Q: How can a small helical binder cover a patch of nonpolar side chains while accommodating the charged and polar groups around it? That is the problem posed by this site on the mannitol-specific phosphotransferase enzyme IIA component of Mycoplasmopsis agassizii.

The target is: MIKLENIKINKNFKDKYEIFRVAEEDLINLNSVKKGYQQAMINRDKSVSVSLGNYLFLPHGEDGSQDLILKNEVLVYHLKDVISIGDNEIKVVVVLALKASNQMEYIEKIGIAFSDIDEVEKVMFDEQVTAQKIFDFLTQE

The starting minibinder, 70 residues long, is: MDEERERREEERERRNRRFAGRFMRYFFPDGDGVDFVDVFFNPDSRRVHRSSLRRLLRLFFRIREERRRR

Structure prediction before any mutation:
Amino acid sequence: MIKLENIKINKNFKDKYEIFRVAEEDLINLNSVKKGYQQAMINRDKSVSVSLGNYLFLPHGEDGSQDLILKNEVLVYHLKDVISIGDNEIKVVVVLALKASNQMEYIEKIGIAFSDIDEVEKVMFDEQVTAQKIFDFLTQE
Amino acid sequence: MDEERERREEERERRNRRFAGRFMRYFFPDGDGVDFVDVFFNPDSRRVHRSSLRRLLRLFFRIREERRRR
Repeated sequence: MIKLENIKINKNFKDKYEIFRVAEEDLINLNSVKKGYQQAMINRDKSVSVSLGNYLFLPHGEDGSQDLILKNEVLVYHLKDVISIGDNEIKVVVVLALKASNQMEYIEKIGIAFSDIDEVEKVMFDEQVTAQKIFDFLTQE
Repeated sequence: MDEERERREEERERRNRRFAGRFMRYFFPDGDGVDFVDVFFNPDSRRVHRSSLRRLLRLFFRIREERRRR
């Protein structure tokens, strides 16, 4: 499931391309992906934007990039300052590097967690936000 | 003055439904049949309130996941 140590709070990113670059770097350092996953995420976002609303940006690789994934990891970046991507403001980035047969359970939990914009705002704009509070938000039922 | 507050709450409910629809279409693109996401997660539908949205999303996610596995 989602690991507490993979949740980073108060990050600052200039734009989505910096997010893709830093996400690949962090995933490589975790032995999760091979170099090239950054481009796979760019290609996927070009096909259909991964800016899904309710403050969520959901980078992941295009179809056919599975050979780049060595093991499943999920990264979470909570942004200090909101950025705009497409027609949405982004406060939370959830990066997926998922190969396992259980990946739909992760995706389901993420979708349910972000389905109430008021709850997203309550947790993510709280000045006392912590990685533990974000973990609890993402793993709720 | 509660009109403005009610209008803002309706806007937020529409954003929740739009998110749910985008999320479902993104991970379960419809290949054939009627797109029931547009019926149940229409941003303007007053039949789906925030108290039910999570339950409906979970239900439809499970239904589409089961169809995908076939």

A: It approaches the site with helices 1 and 3. All structures and binding effects here are computed predictions, not laboratory measurements. Each candidate carries mutations in the binder and is compared with the incumbent, the best design so far.

Q: What does R22H/R54M do? R22 in helix 1 touches target L52 and pairs with target D87, while R54 in helix 3 rests on target I112.

A: It is inferior by the score, so the starting design stays. M54 keeps its contact, but H22 only grazes target L52 and loses the salt bridge, which may explain the setback.

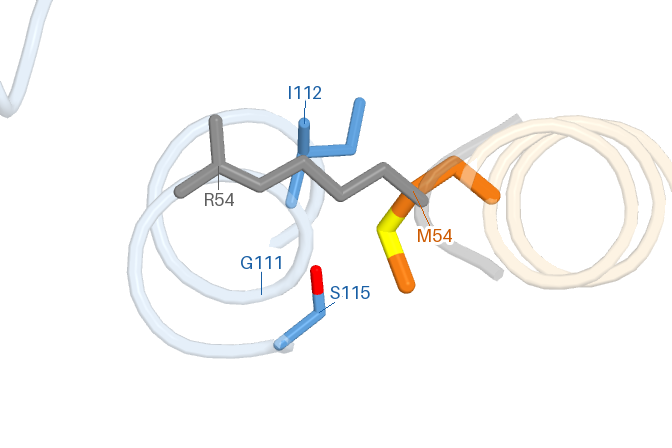
Overlay of R54M near target G111, I112 and S115, with the old side chain gray, the new orange and target residues blue. Here and below, any dashes link polar atoms that lie close in one sampled model; a bond that most other predictions lack is treated as absent in the text.

Q: And R12Y/E65D? R12 in helix 1 touches target I117 and forms salt bridges with target D118 and E121; E65 in helix 3 touches target M104.

A: The score is essentially unchanged, and neither mutation is kept. Y12 contacts the same residues and hydrogen-bonds to target E121, perhaps offsetting the lost charge pairing. D65 has no stable partner.

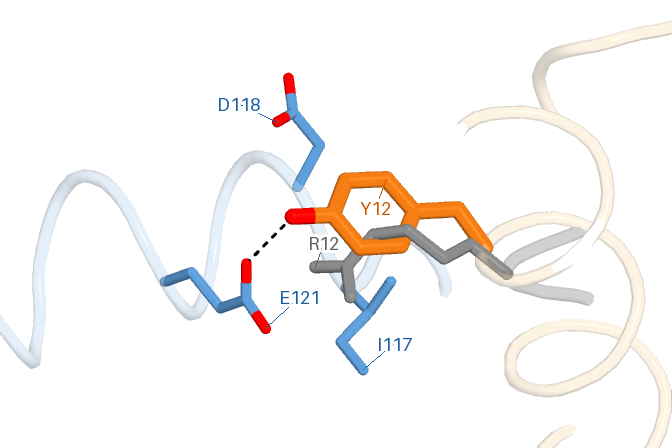
R12Y beside target I117, D118 and E121.

Q: What about R22Y/R54L/R62P/E65N? Besides the contacts with target L52, D87, I112 and M104, this involves binder R62's salt bridge to target E108.

A: It is predicted to impair binding greatly, and the binder cannot be placed reliably. Proline lacks the amide hydrogen a helix needs and may disrupt helix 3, though its effect is not isolated.

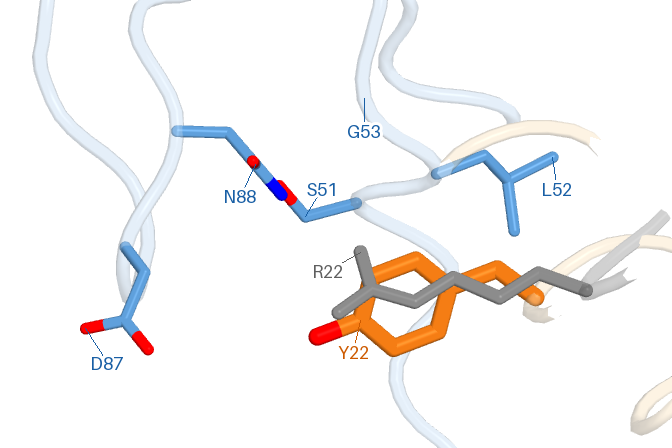
R22Y with target L52, D87 and N88.

Q: How does F19I/Y26R/F28W/R54F fare? In helix 1, F19 nestles among target L52, L56 and F114, and Y26 hydrogen-bonds to target R44 and H60. Loop residue F28 touches target M104, and R54 meets target I112.

A: It is far inferior by the score, with no dependable binding geometry. Isoleucine may fill the phenylalanine's space poorly, and R26 may repel target R44.

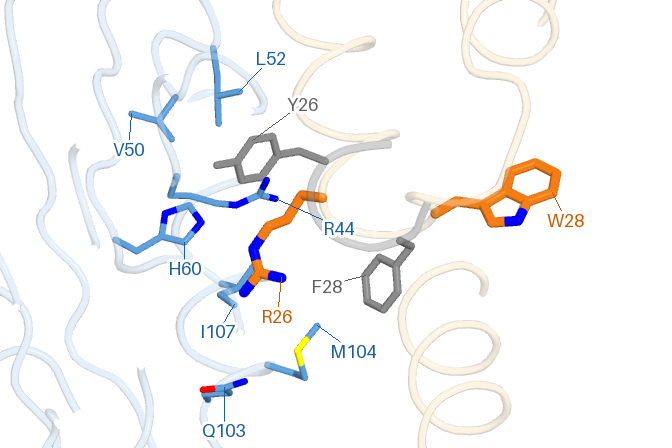
Overlay of Y26R/F28W near target R44, H60 and M104.

Q: What happens with R15M/F27N/F61S/R68W? In helix 1, R15 touches target I117, and F27 target L58, H60 and I107. In helix 3, F61 lies against target I107 and E108, while R68 grazes target M104.

A: This candidate is predicted to impair binding. M15 keeps its contact, N27 touches target M104, S61 hydrogen-bonds to target E108, and W68 has no lasting partner. The small polar groups probably cannot replace the rings covering target I107.

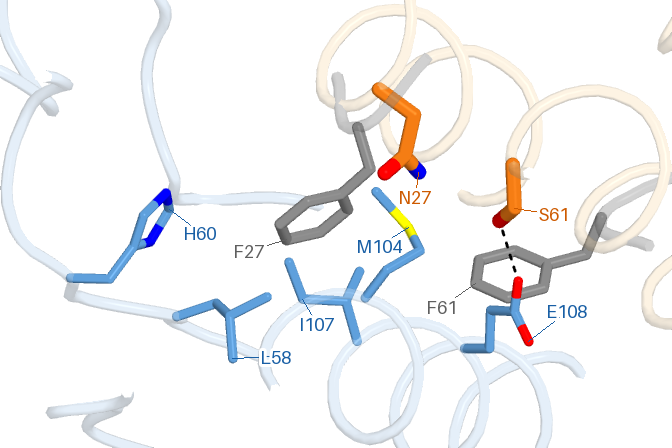
F27N/F61S with target L58, H60, M104, I107 and E108.

Q: And R50Y/R58E/R62E/E65A, all in helix 3? R50 pairs with target D118, R58 and R62 with target E108, and E65 touches target M104.

A: It is about level by the score, so the incumbent stays. Those salt bridges vanish, and among the new residues only E58 touches the target, at I112. Binder F28 and F61 gain packing that may compensate, or these charge pairs may contribute little.

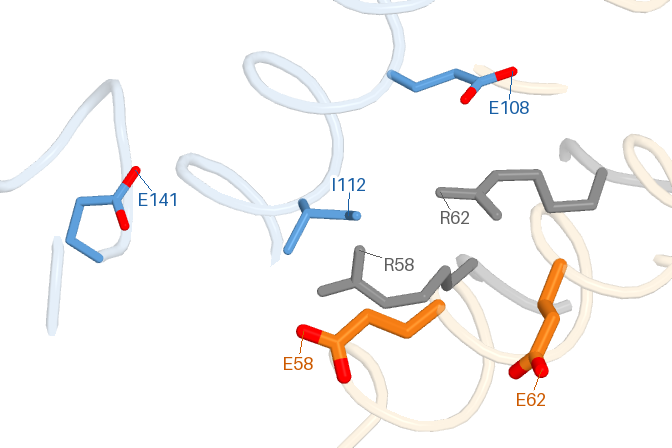
R58E/R62E near target E108, I112 and E141.

Q: What of R15H/L57Q? R15 rests on target I117, while L57 in helix 3 just brushes target G111, I112 and S115.

A: It is inferior by the score. H15 still meets target I117, but Q57 makes no persistent contact, and binder N16 and R54 lose packing. Leucine may help seat the helices despite its light touch on the target.

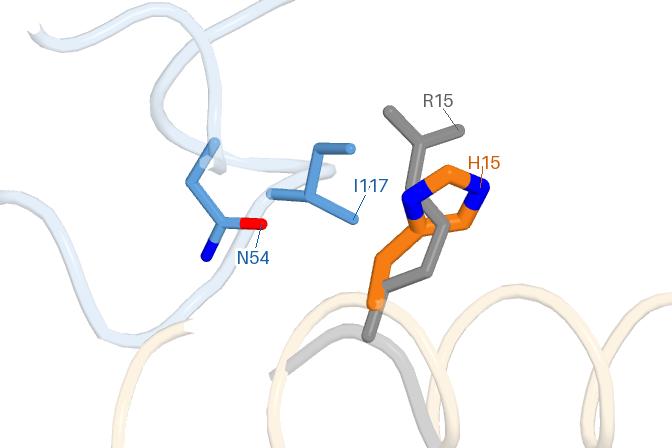
R15H beside target N54 and I117.

Q: What does F19Q/F61A do? F19 sits among target L52, L56 and F114, and F61 against target I107 and E108.

A: It is predicted to impair binding severely, leaving the binder's position uncertain. Losing so much nonpolar surface is the likely cause, although the two rings' contributions cannot be separated.

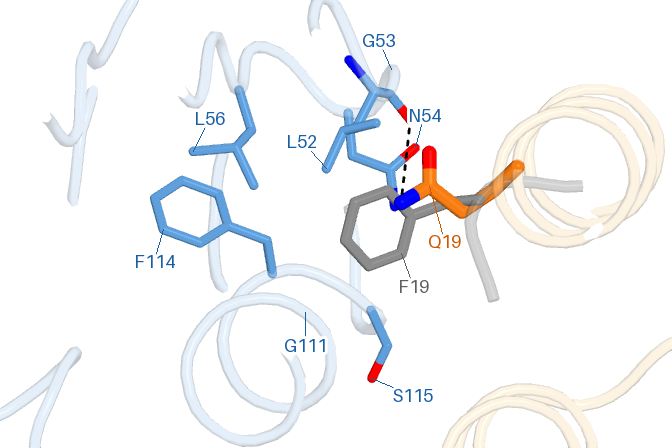
F19Q among target L52, L56, G111 and F114.

Q: And Y26L/N42V? Y26 hydrogen-bonds to target R44 and H60 and lies against target V48, V50 and L52. Loop residue N42 has no regular target partner.

A: It is superior by the score and becomes the incumbent. L26 keeps the tyrosine's packing partners and makes a backbone hydrogen bond to target R44, so the phenol seems dispensable. V42 stays off the interface, and the contacts do not settle which mutation helps.

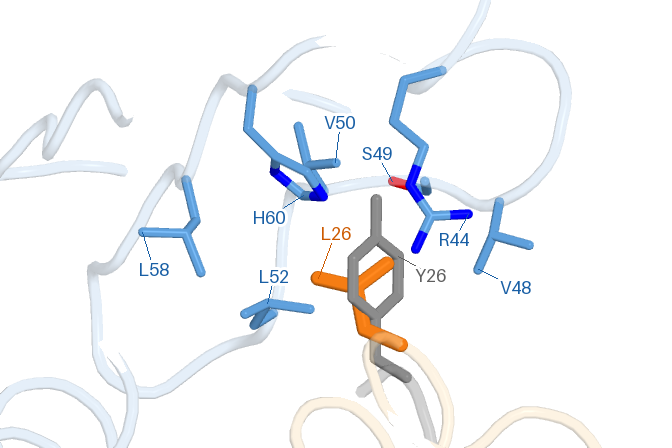
Y26L with target R44, V48, V50, L52 and H60.

Q: From there, what about R12N/R54F? R12 pairs with target D118 and E121, and R54 now touches target I112 and E141.

A: Predicted binding is much the same, and the pair is not adopted. N12 touches target I117 and hydrogen-bonds to target D118, while F54 rests on target I112. These neutral replacements apparently preserve enough contact.

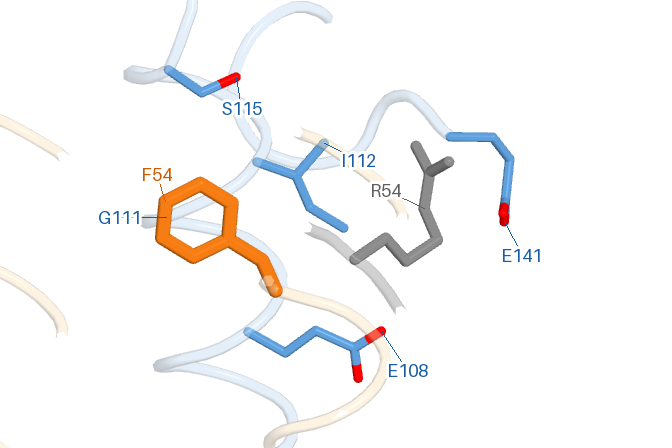
R54F near target E108, I112 and E141.

Q: How about R15F/L26I/F27Y/F61Y? R15 touches target I117, L26 the area around target V48, F27 target L58, H60 and I107, and F61 target M104, I107 and E108.

A: It is far inferior by the score, and no trustworthy complex emerges. Burying new hydroxyls could be costly, and branched isoleucine suits a helix less than leucine, but no single cause is established.

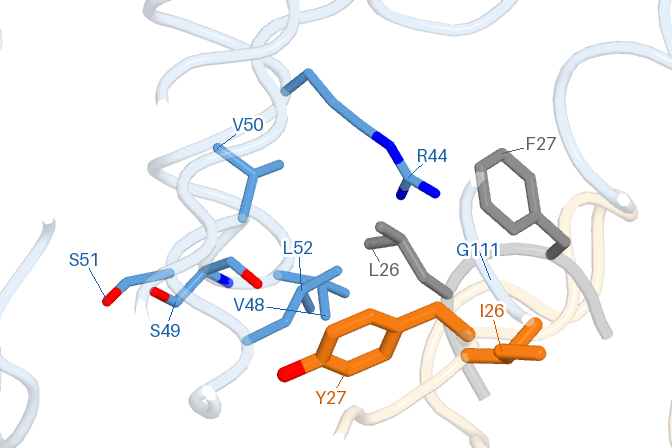
Overlay of L26I/F27Y near target R44, V48, V50 and L52.

Q: And F23N/F61L? F23 in helix 1 contacts target L52, I107 and G111, with F61 also meeting target I107.

A: Binding is predicted to be sharply impaired, with no reliable placement. Asparagine plausibly leaves an unsatisfied amide against nonpolar surface, though F61L may contribute too.

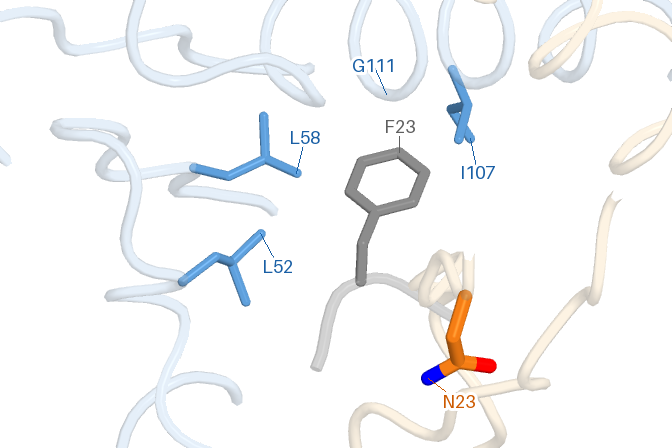
Overlay of F23N among target L52, L58, I107 and G111.

Q: What comes of G21K/L26Q/R50Q/L53F? G21 in helix 1 has no stable contact, and L26 touches target V48, H60 and their neighbors. In helix 3, R50 now meets target D116, and L53 skims target G111 and S115.

A: This candidate is predicted to improve binding and becomes the incumbent. Q26 hydrogen-bonds to target H60, Q50 bonds to the backbone of target I112, and F53 covers target G111, I112 and S115. K21 finds no partner. The larger ring may fill space over the target's glycine, but the new hydrogen bonds could matter as well.

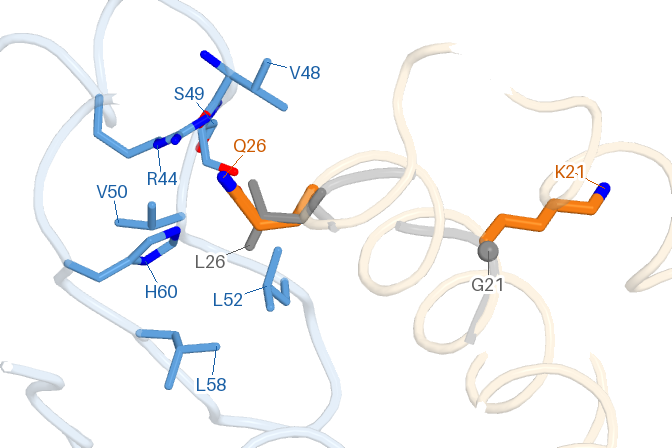
L26Q/G21K with target R44, V48, L52 and H60.

Q: What about R22F/Q26R? R22 touches target L52 and pairs with target D87; Q26 contacts target V48 and H60.

A: It is far inferior by the score. F22 retains the packing but loses the salt bridge. R26 hydrogen-bonds to the backbone of target S49, yet leaves target H60 and brings positive charge close to target R44. Repulsion and the lost charge pair are both plausible causes.

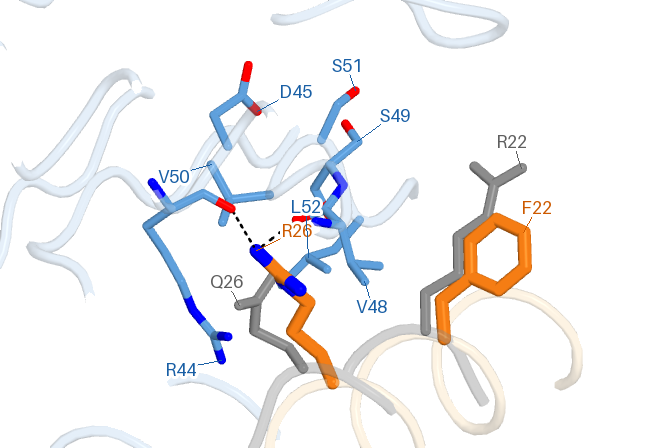
Q26R/R22F near target R44, V48, S49 and L52.

Q: And D32A/H49N? D32 in helix 2 has no consistent target contact, and H49 in helix 3 scarcely reaches target S115.

A: It is superior by the score, so both mutations join the incumbent. Neither new residue holds a target contact. Elsewhere, binder R46 pairs with target D118 and binder Q50 hydrogen-bonds to target S115, although binder E9 approaches the like charge of target D118. The benefit seems indirect, and its cause is uncertain.

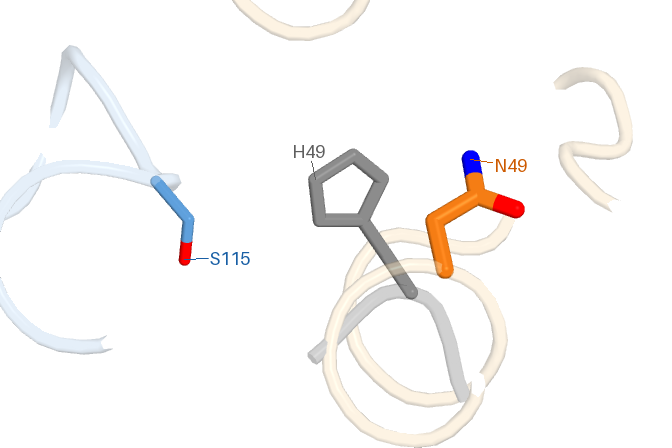
H49N beside target S115.

Q: What does R12K/L57F do? R12 bridges target D118 and E121, while L57 now lies against target E108 and I112.

A: It is predicted to impair binding. K12 pairs only with target D118. F57 adds contact with target G111, but binder R46 loses its salt bridges and binder F53 leaves target S115. The bulkier ring may displace helix 3.

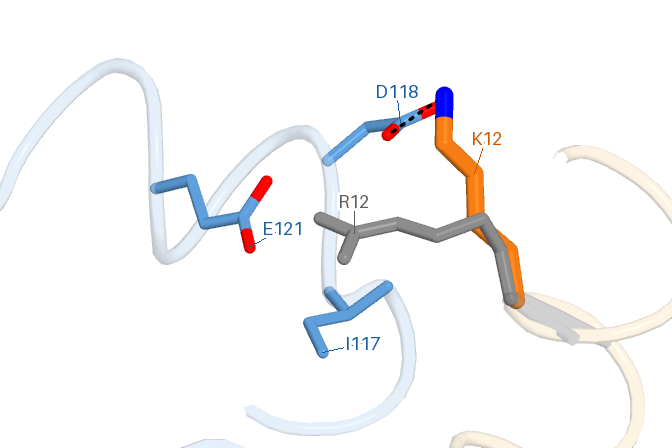
R12K with target I117, D118 and E121.

Q: And R12K/F61R? R12 has those same acidic partners, and F61 rests on target M104 and I107.

A: It is far inferior by the score. K12 again loses target E121. R61 touches target M104 and pairs with target E108 but abandons target I107. Since the previous candidate shares R12K, the larger drop suggests that a salt bridge poorly replaces this ring's packing.

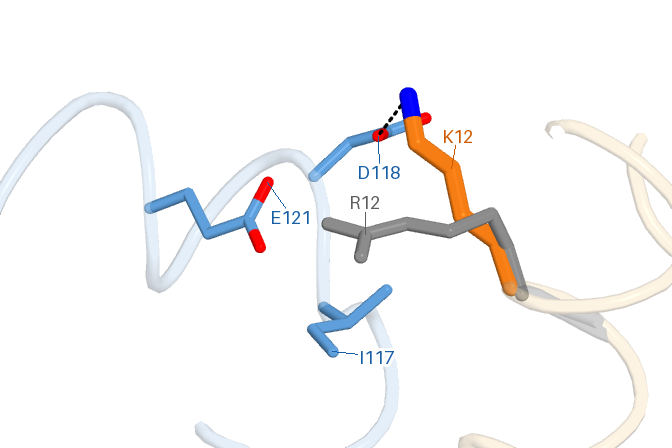
R12K beside target I117, D118 and E121.

Q: Which design is best overall?

A: The incumbent carrying G21K/Y26Q/D32A/N42V/H49N/R50Q/L53F is far superior to the start by the score, and its interface is confidently predicted.

Its sequence is: MDEERERREEERERRNRRFAKRFMRQFFPDGAGVDFVDVFFVPDSRRVNQSSFRRLLRLFFRIREERRRR

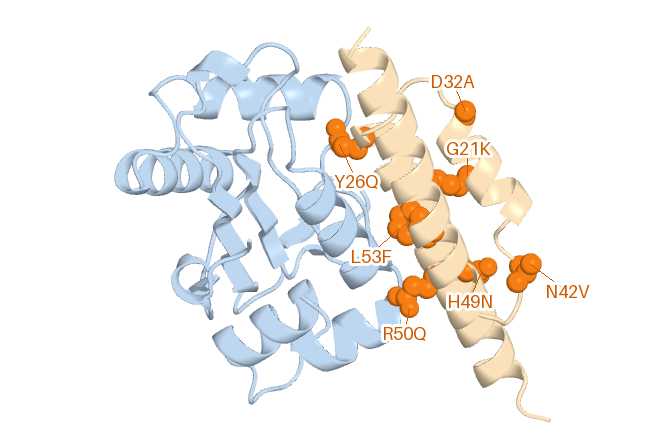
The final complex, with the target pale blue, the binder pale orange and side chains differing from the start as orange spheres.

Q: What does this target want from a binder?

A: The predictions favor an aromatic core: binder F19 among target L52, L56 and F114, and binder F23, F27 and F61 around target I107. Every candidate altering these rings is inferior, though always with multiple mutations. Binder F53 and L57 extend the packing over target I112.

Around that core, they favor leucine or glutamine at binder position 26 near target H60, R22 facing target D87, and Q50 near target S115. Binder N16, never varied, hydrogen-bonds to target N54. Binder R12 and R46 meet the acidic edge around target D118, although position 12 also tolerates tyrosine or asparagine, and binder positions 54, 58, 62 and 65 accept some change.

The predictions argue against small or polar replacements for the core rings, positive charge beside target R44, losing the salt bridge to target D87, and probably proline within helix 3.